A helical minibinder against a DUF7674 protein

How does a small helical protein grip a surface that is both greasy and charged? Our target, a DUF7674 domain-containing protein from Burkholderiales, sets tryptophans and aliphatic side chains among acids and lysines. A binder has to cover the nonpolar patches without stranding polar groups away from water.

The target sequence, possibly a single domain of the protein, is: MSGKYPDEKALVARVRTRFPIEAIRTDDWLIERGWELVDECPHIWVEAFADRTTEAARDQDWGLVKSHTEFLATEYRDGTDAVRKMVDVSYAENLMWDLDADAKASAWQYVAKEVQALYEQTWNS

The starting binder, 67 residues long, is: MRERREELIEAIVEMFRDLIEARSSLNSDSQLDHARTHVELLGDFGPDNPQAAAYHQAKIERIFSAR

Co-folded model of the target and the binder:
């Protein structure tokens, strides 16, 4: 909090602005699970947001899967080292991890290519 | 209480650093880099936030299981 992780916190703010509905769902999920001090833990927030993208994939909401992953791909391309690390470790690593193989295969074509590459670098290399 | 938690978190962090170093032939470079990031976050957030400590520990363990 005391000045730690400013770029990461700024990324969270940009995600909240772009996807206010899913940001509210992210906050609600964290609150329901008893998370305190969420504002101090931007990495955990982004991981929970990736779960909202996974829910979109499960619900076959391809537009949201595409919109979420394209936004994070743009952040990755344009980001500082800290933002790029967040997209890699907090978003892409956590994306679709508990989705069955058929659902993942169906959603994959809507995942932005930078996010695909980060995911594959971690789980398929 | 916080001082004891800091000591426990520090010991856990050192344990995971040692384990990561030993797994260079079992996990990919990307997986180990991700695990190191989770170890750093465990150390930074864990003393003040037991849920965050548990969360990042679970992520490290998931990576180790993927080998």
């Amino acid at each position: 909090m005391s000045g730690k992780y400013p770029d990461e916190k700024a990324l969270v703010a940009r995600v909240r602005t772009r996807f206010p509905i899913e940001a509210i769902r992210t906050d609600d999920w964290l609150i329901e699970r008893g998370w305190e001090l969420v504002d101090e833990c931007p990495h955990i927030w982004v991981e929970a947001f990736a779960d909202r993208t996974t829910e979109a994939a499960r619900d076959q909401d391809w537009g949201l899967v595409k919109s979420h992953t394209e936004f994070l791909a743009t952040e990755y391309r344009d980001g500082t080292d800290a933002v790029r690390k967040m997209v890699d470790v907090s978003y892409a690593e956590n994306l679709m991890w508990d989705l069955d193989a058929d659902a993942k295969a169906s959603a994959w074509q809507y995942v932005a290519k930078e996010v695909q590459a980060l995911y594959e670098q971690t789980w398929n290399s | 209480m916080r001082e004891r938690r800091e000591e426990l978190i520090e010991a856990i962090v050192e344990m995971f650093r040692d384990l990561i170093e030993a797994r260079s032939s079992l996990n990919s470079d990307s997986q180990l880099d991700h695990a190191r990031t989770h170890v750093e976050l465990l150390g930074d957030f864990g003393p003040d936030n037991p849920q965050a400590a548990a969360y990042h520990q679970a992520k490290i363990e998931r990576i180790f299981s993927a080998r």

The binder's second helix runs past target Thr122, Glu93, Val89 and Tyr5, while its third faces Trp35, Ile44, Glu47 and Trp123. Every structure here is a prediction, and every outcome is inferred from such models, with nothing measured. Each design is compared with the parent sequence, meaning the best so far, and substitutions are always in the binder.

Design 1. Asp44Glu with Ile63Met ranks lower than the parent sequence. On helix 2, the longer acid keeps the salt bridge to target Lys4 but loses the hydrogen bond to Tyr5, which binder Leu41 also stops touching. On helix 3, methionine lies against target Glu93, Thr122 and Trp123, where isoleucine made little contact. The losses at Tyr5 may outweigh that gain, but we cannot separate the substitutions.

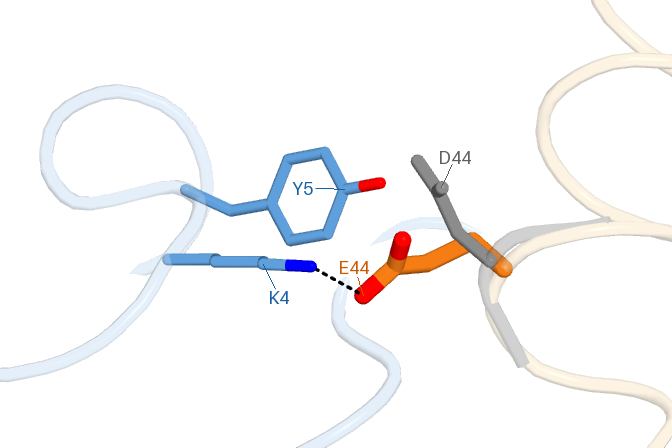
Asp44Glu beside target Lys4 and Tyr5, with the old side chain gray, the new one orange and target residues blue, as in all close-ups. In every panel, a dashed line is a polar contact in that particular model; the text counts only contacts that most of the models share.

Design 2. Phe45Gln is predicted to destabilize the complex greatly. This helix 2 phenylalanine rests against target Tyr5, Cys41 and His43, and with glutamine the binder finds no reliable placement. A flexible amide is probably a poor replacement for a broad nonpolar ring here.

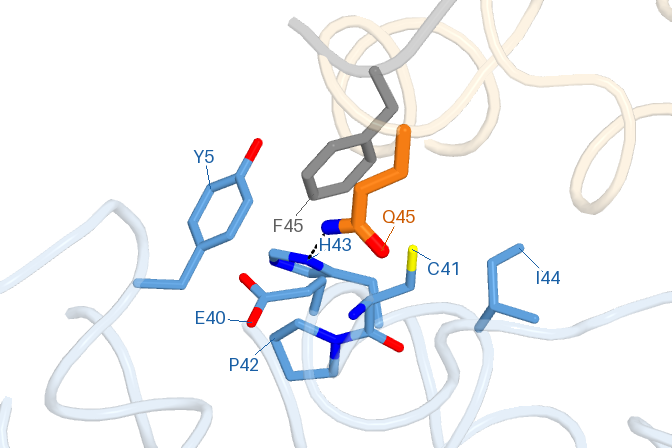
Phe45Gln with target Tyr5, Cys41, His43 and their neighbors.

Design 3. Tyr55Phe with His56Asn comes out far behind in the prediction. In helix 3, tyrosine covers target Trp35, Ile44 and Glu47 and hydrogen-bonds to that glutamate, while histidine only grazes Ile44 and Glu47. The variant has no trustworthy binding geometry, so its contacts cannot tell us which substitution matters.

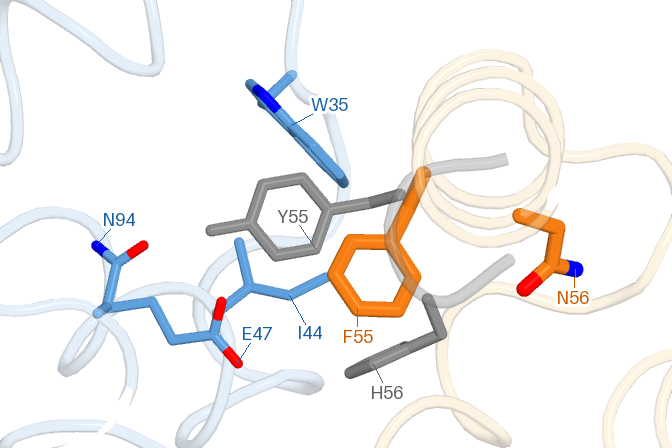
Tyr55Phe and His56Asn, laid onto the earlier design's pose, near target Trp35, Ile44 and Glu47.

Design 4. His34Ser with Ala52Tyr scores far below the parent sequence. The helix 2 histidine touches target Val89 and hydrogen-bonds to Asp88, Glu93 and Thr122. Serine keeps only the Glu93 bond, and binder Ser30 and His38 lose their hydrogen bonds too. On helix 3, tyrosine gains contact with target Trp35, Cys41, Ile44 and the Glu36 backbone. The unraveled polar network is a plausible cause, though neither substitution is isolated.

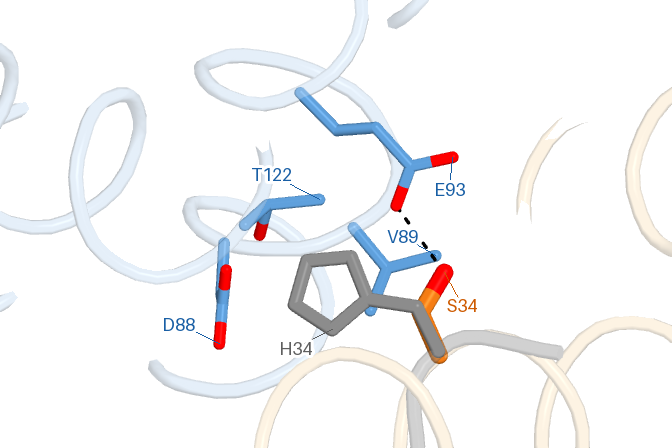
His34Ser among target Asp88, Val89, Glu93 and Thr122.

Design 5. Tyr55Phe alone is predicted to stabilize the complex, and joins the parent sequence. The ring stays against target Ile44 and Glu47, giving up the Glu47 hydrogen bond and the Trp35 contact. Lost contacts do not explain a gain, although the hydroxyl may not have repaid the cost of leaving water. Design 3 now points toward His56Asn, alone or in combination.

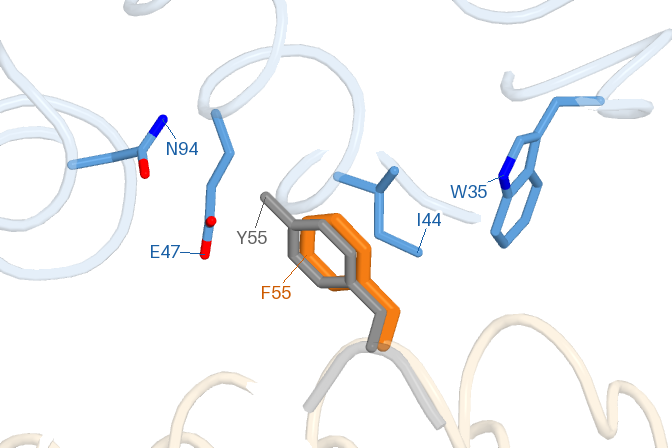
Tyr55Phe near target Trp35, Ile44 and Glu47.

Design 6. With Asp44Gln, the binder ranks lower. The neutral amide still touches target Lys4 and Tyr5, but forms neither the salt bridge nor the hydrogen bond. Binder Gln51 also shifts its backbone bond from target Arg33 to Gly34. Together with design 1, this suggests that both the charge and the short reach of aspartate suit this spot.

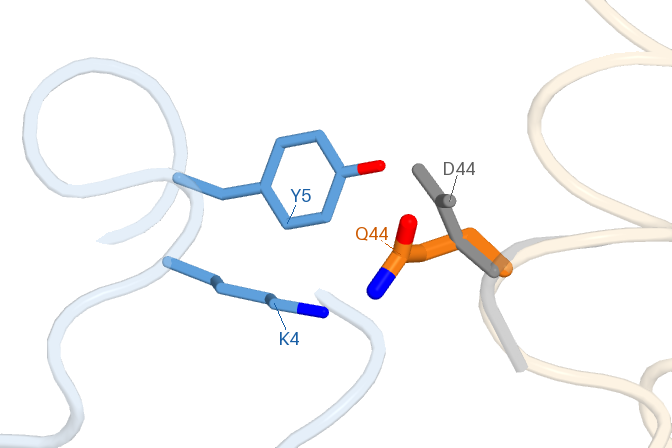
Asp44Gln beside target Lys4 and Tyr5.

Design 7. Gln51Met comes out behind in the prediction. On helix 3, glutamine leans on target Trp35 and hydrogen-bonds to the Arg33 backbone. Methionine touches Gly34 and Trp35 but cannot donate that bond, and the extra nonpolar contact apparently does not compensate.

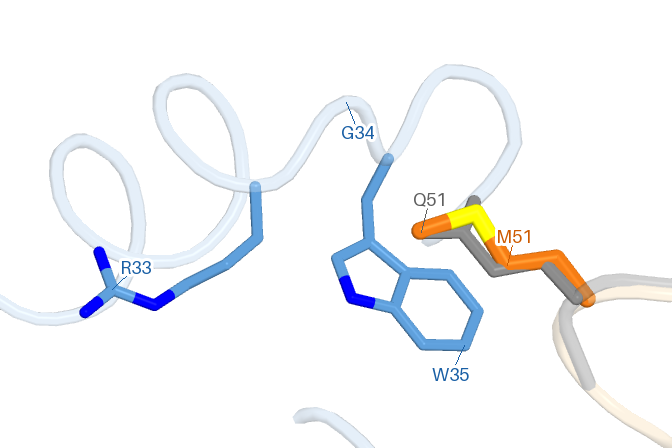
Gln51Met beside target Arg33, Gly34 and Trp35.

Design 8. Ser30Gln scores far below the parent sequence. The small helix 2 serine sits against target Gln121 and hydrogen-bonds to Thr122. With glutamine, the model cannot place the binder with confidence, so we have no new contacts to explain the drop.

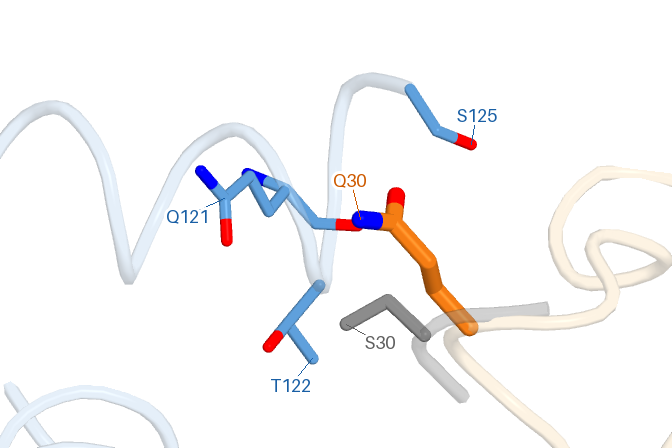
Ser30Gln near target Gln121, Thr122 and Ser125.

Design 9. Phe55Met is predicted to destabilize the complex. Methionine keeps target Ile44 and reaches Trp35, but lets go of Glu47. A flat ring may span Ile44 and Glu47 better than a flexible chain does.

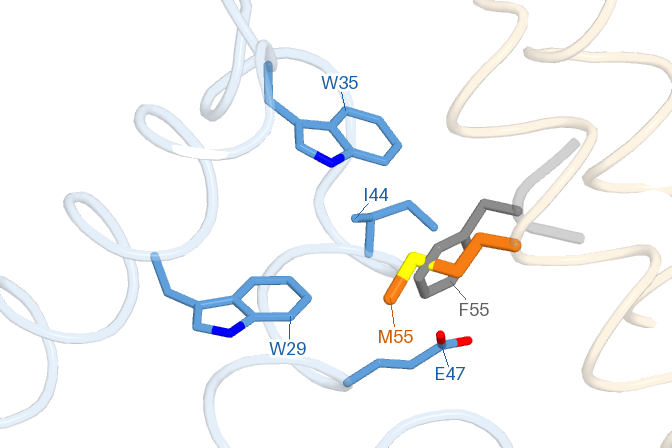
Phe55Met among target Trp29, Trp35, Ile44 and Glu47.

Design 10. Ala52Ile ranks about level with the parent sequence, which stays as it is. The larger helix 3 side chain keeps target Trp35 and adds Cys41, while binder Lys59 loses some nonpolar contact with Glu47. There seems to be room here, but little reward for filling it.

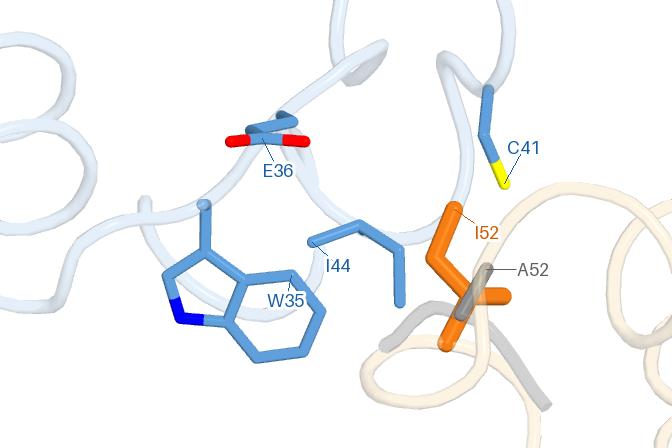
Ala52Ile near target Trp35, Cys41 and Ile44.

Design 11. Phe55His with Lys59Arg comes out ahead in the prediction, and both are carried forward. Histidine keeps a ring against target Ile44 and Glu47, regains Trp35 and hydrogen-bonds to Glu47. One helical turn along, arginine retains the Glu47 salt bridge, without lysine's nonpolar contact there or its bond to Asn94. The pair may suit this acid well, but neither earns the credit alone. Since tyrosine also bonded to Glu47, that bond is unlikely to be the whole explanation.

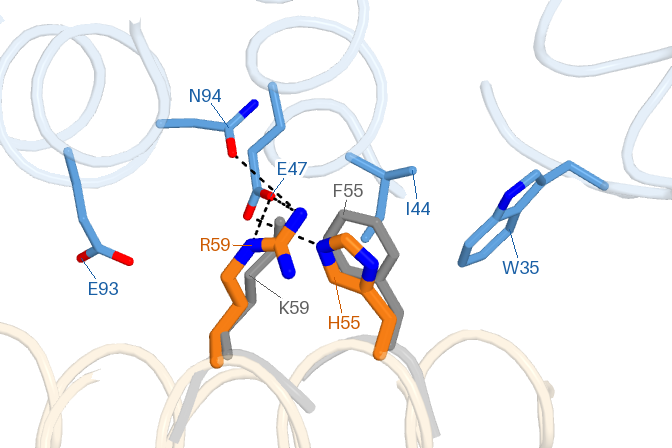
Phe55His and Lys59Arg with target Trp35, Ile44, Glu47, Glu93 and Asn94.

Design 12. Ser30Lys leaves the predicted stability about unchanged and is not kept. Lysine trades the Thr122 hydrogen bond for one to target Gln121 and a salt bridge to Asp88. Meanwhile, binder His34 loses its bond to Thr122, and binder Thr37 parts from Lys85. Gains and losses seem to cancel. Notice that length alone cannot explain glutamine's result here.

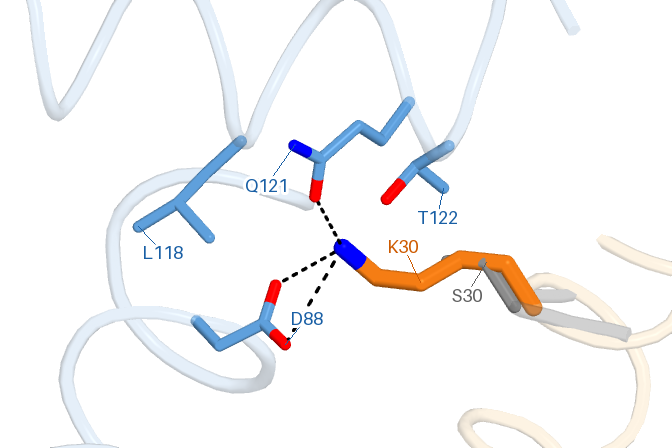
Ser30Lys among target Asp88, Gln121 and Thr122.

Design 13. Ser30Lys with Ile63Val ranks far lower. Lysine again reaches target Asp88 and Gln121, while valine, like isoleucine, only brushes Glu93 and Trp123. Binder Asp33 pairs with target Lys85 but nears the like-charged Asp88, and binder Gln31 loses some contact with Thr122. Given design 12, suspicion falls on valine or the combination. Valine is a poorer helix former, but the contacts do not account for so large a drop.

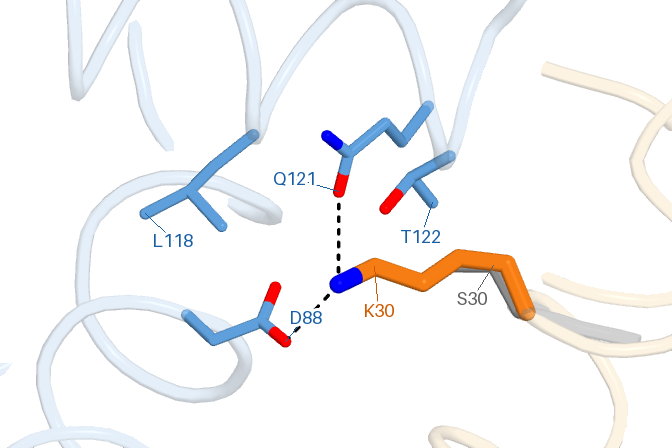
Ser30Lys with target Asp88, Leu118, Gln121 and Thr122.

Design 14. His56Phe scores below the parent sequence. Phenylalanine settles against target Cys41 and Ile44, where histidine made little contact. Over on helix 2, however, Thr37 loses target Lys85, His38 loses Val89, and Asp33 again sits between Lys85 and Asp88. The local gain may come at the price of seating that helix less well.

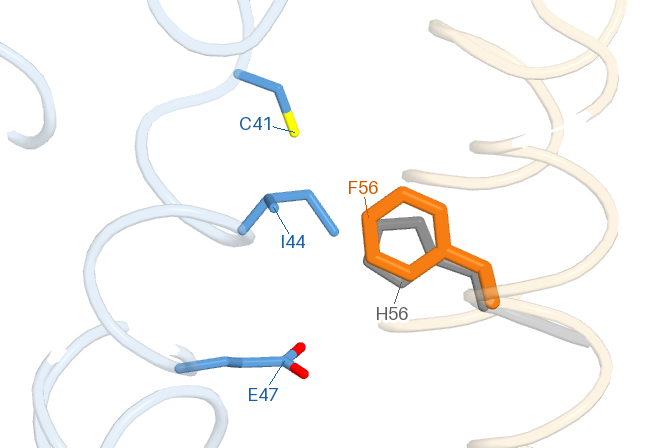
His56Phe near target Cys41, Ile44 and Glu47.

Design 15. Ala52Lys with Ile63Arg is predicted to destabilize the complex severely. Both original helix 3 residues lie at the fringe, alanine near target Trp35 and isoleucine near Glu93 and Trp123. No dependable arrangement emerges for the variant. Long charged side chains may fit these spots poorly, but we cannot single out either.

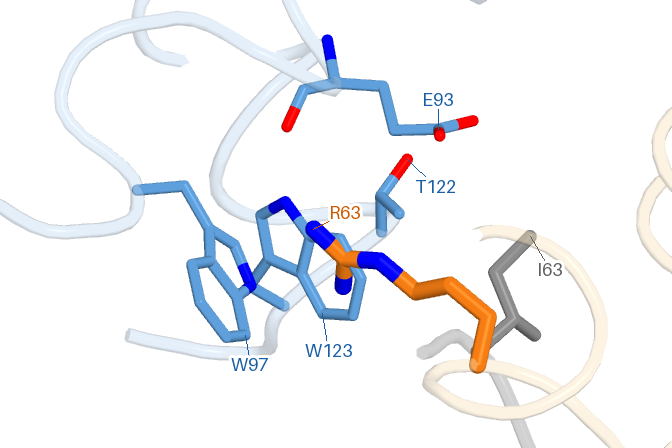
Ile63Arg, laid onto the earlier design's pose, near target Glu93, Trp97, Thr122 and Trp123.

Design 16. Ala11Gly comes out roughly even in the prediction and is not adopted. This helix 1 position has no consistent contact with the target before or after, which fits the lack of change.

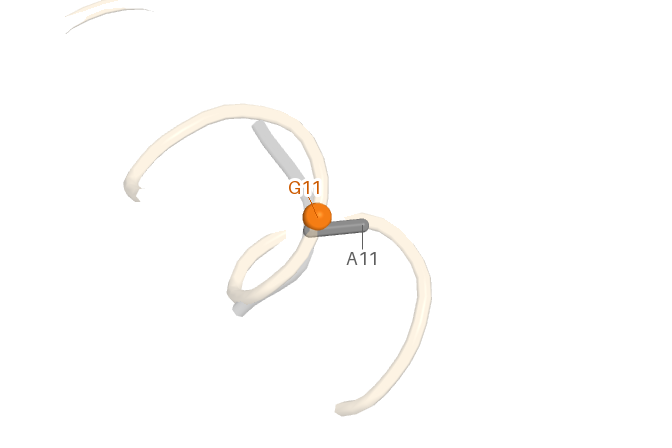
Ala11Gly, with no target residue close enough to draw.

Design 17. Ser30Lys with Phe45Gln scores far below the parent sequence. Lysine bridges to target Asp88 and hydrogen-bonds to Thr122 and the Leu118 backbone. Glutamine stays against target Tyr5 and Cys41, as phenylalanine did, and adds hydrogen bonds to His43. Because Ser30Lys alone changes little, losing the ring is the likelier cause, despite all these polar contacts.

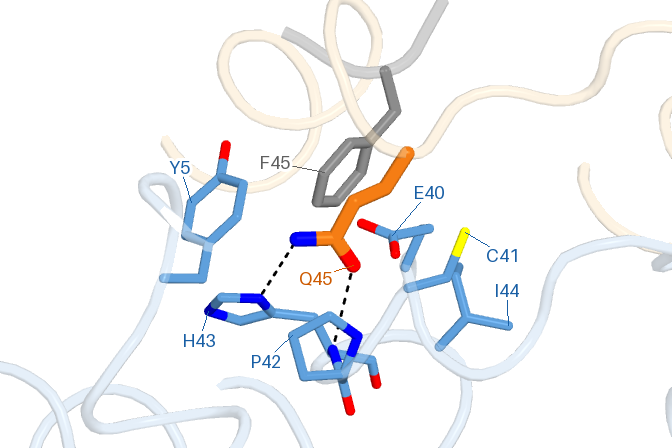
Phe45Gln among target Tyr5, Glu40, Cys41, Pro42, His43 and Ile44.

Design 18. Phe45Gln by itself ranks far lower. Without the ring against target Tyr5 and Cys41, the binder's placement is again uncertain. The result of design 2 thus holds in the current parent sequence, supporting our reading of design 17.

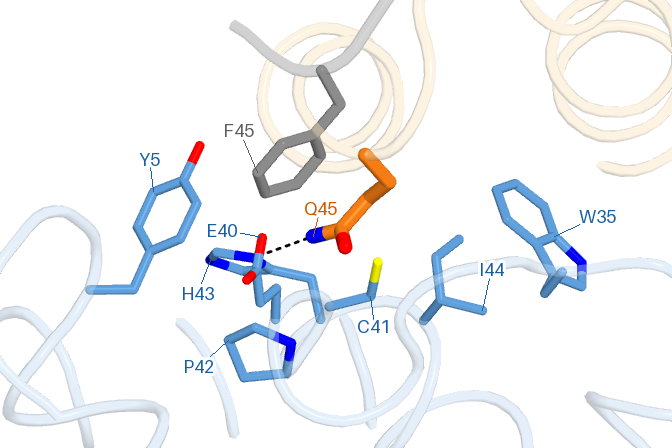
Phe45Gln with target Tyr5, Cys41, His43 and surrounding residues.

The best overall is design 11, which differs from the start by Tyr55His and Lys59Arg. It ranks higher than the starting binder and has a confidently predicted interface.

Its sequence is: MRERREELIEAIVEMFRDLIEARSSLNSDSQLDHARTHVELLGDFGPDNPQAAAHHQARIERIFSAR

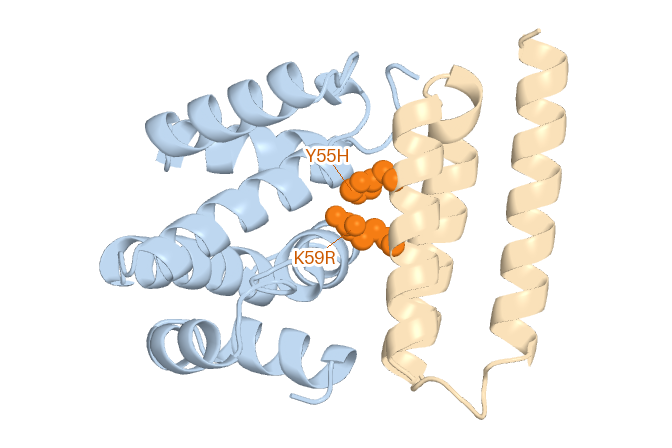
The final complex, with the target pale blue, the binder pale orange and side chains that differ from the start as orange spheres.

So what does this target want? On binder helix 2, the predictions favor phenylalanine at 45 against target Tyr5 and Cys41, and a short acid at 44 for Lys4 and Tyr5. They support keeping His34 and His38 by target Glu93 and Val89, although neither is tested alone. Serine at 30 serves target Thr122, and lysine does about as well.

On helix 3, they favor glutamine at 51 for the target Arg33 backbone and a ring at 55 over Ile44 and Glu47, best of all histidine paired with arginine at 59. Binder Arg62 and Ala66 complete the modelled interface at target Trp97 and Trp123, but are never varied.

The predictions argue against glutamine at 30, 44 or 45, methionine at 51 or 55, and phenylalanine at 56. They also counsel leaving His56 and Ile63 alone, however light their contacts, since every design that changes either falls behind. An added contact is worth little in these models if it unsettles those already there.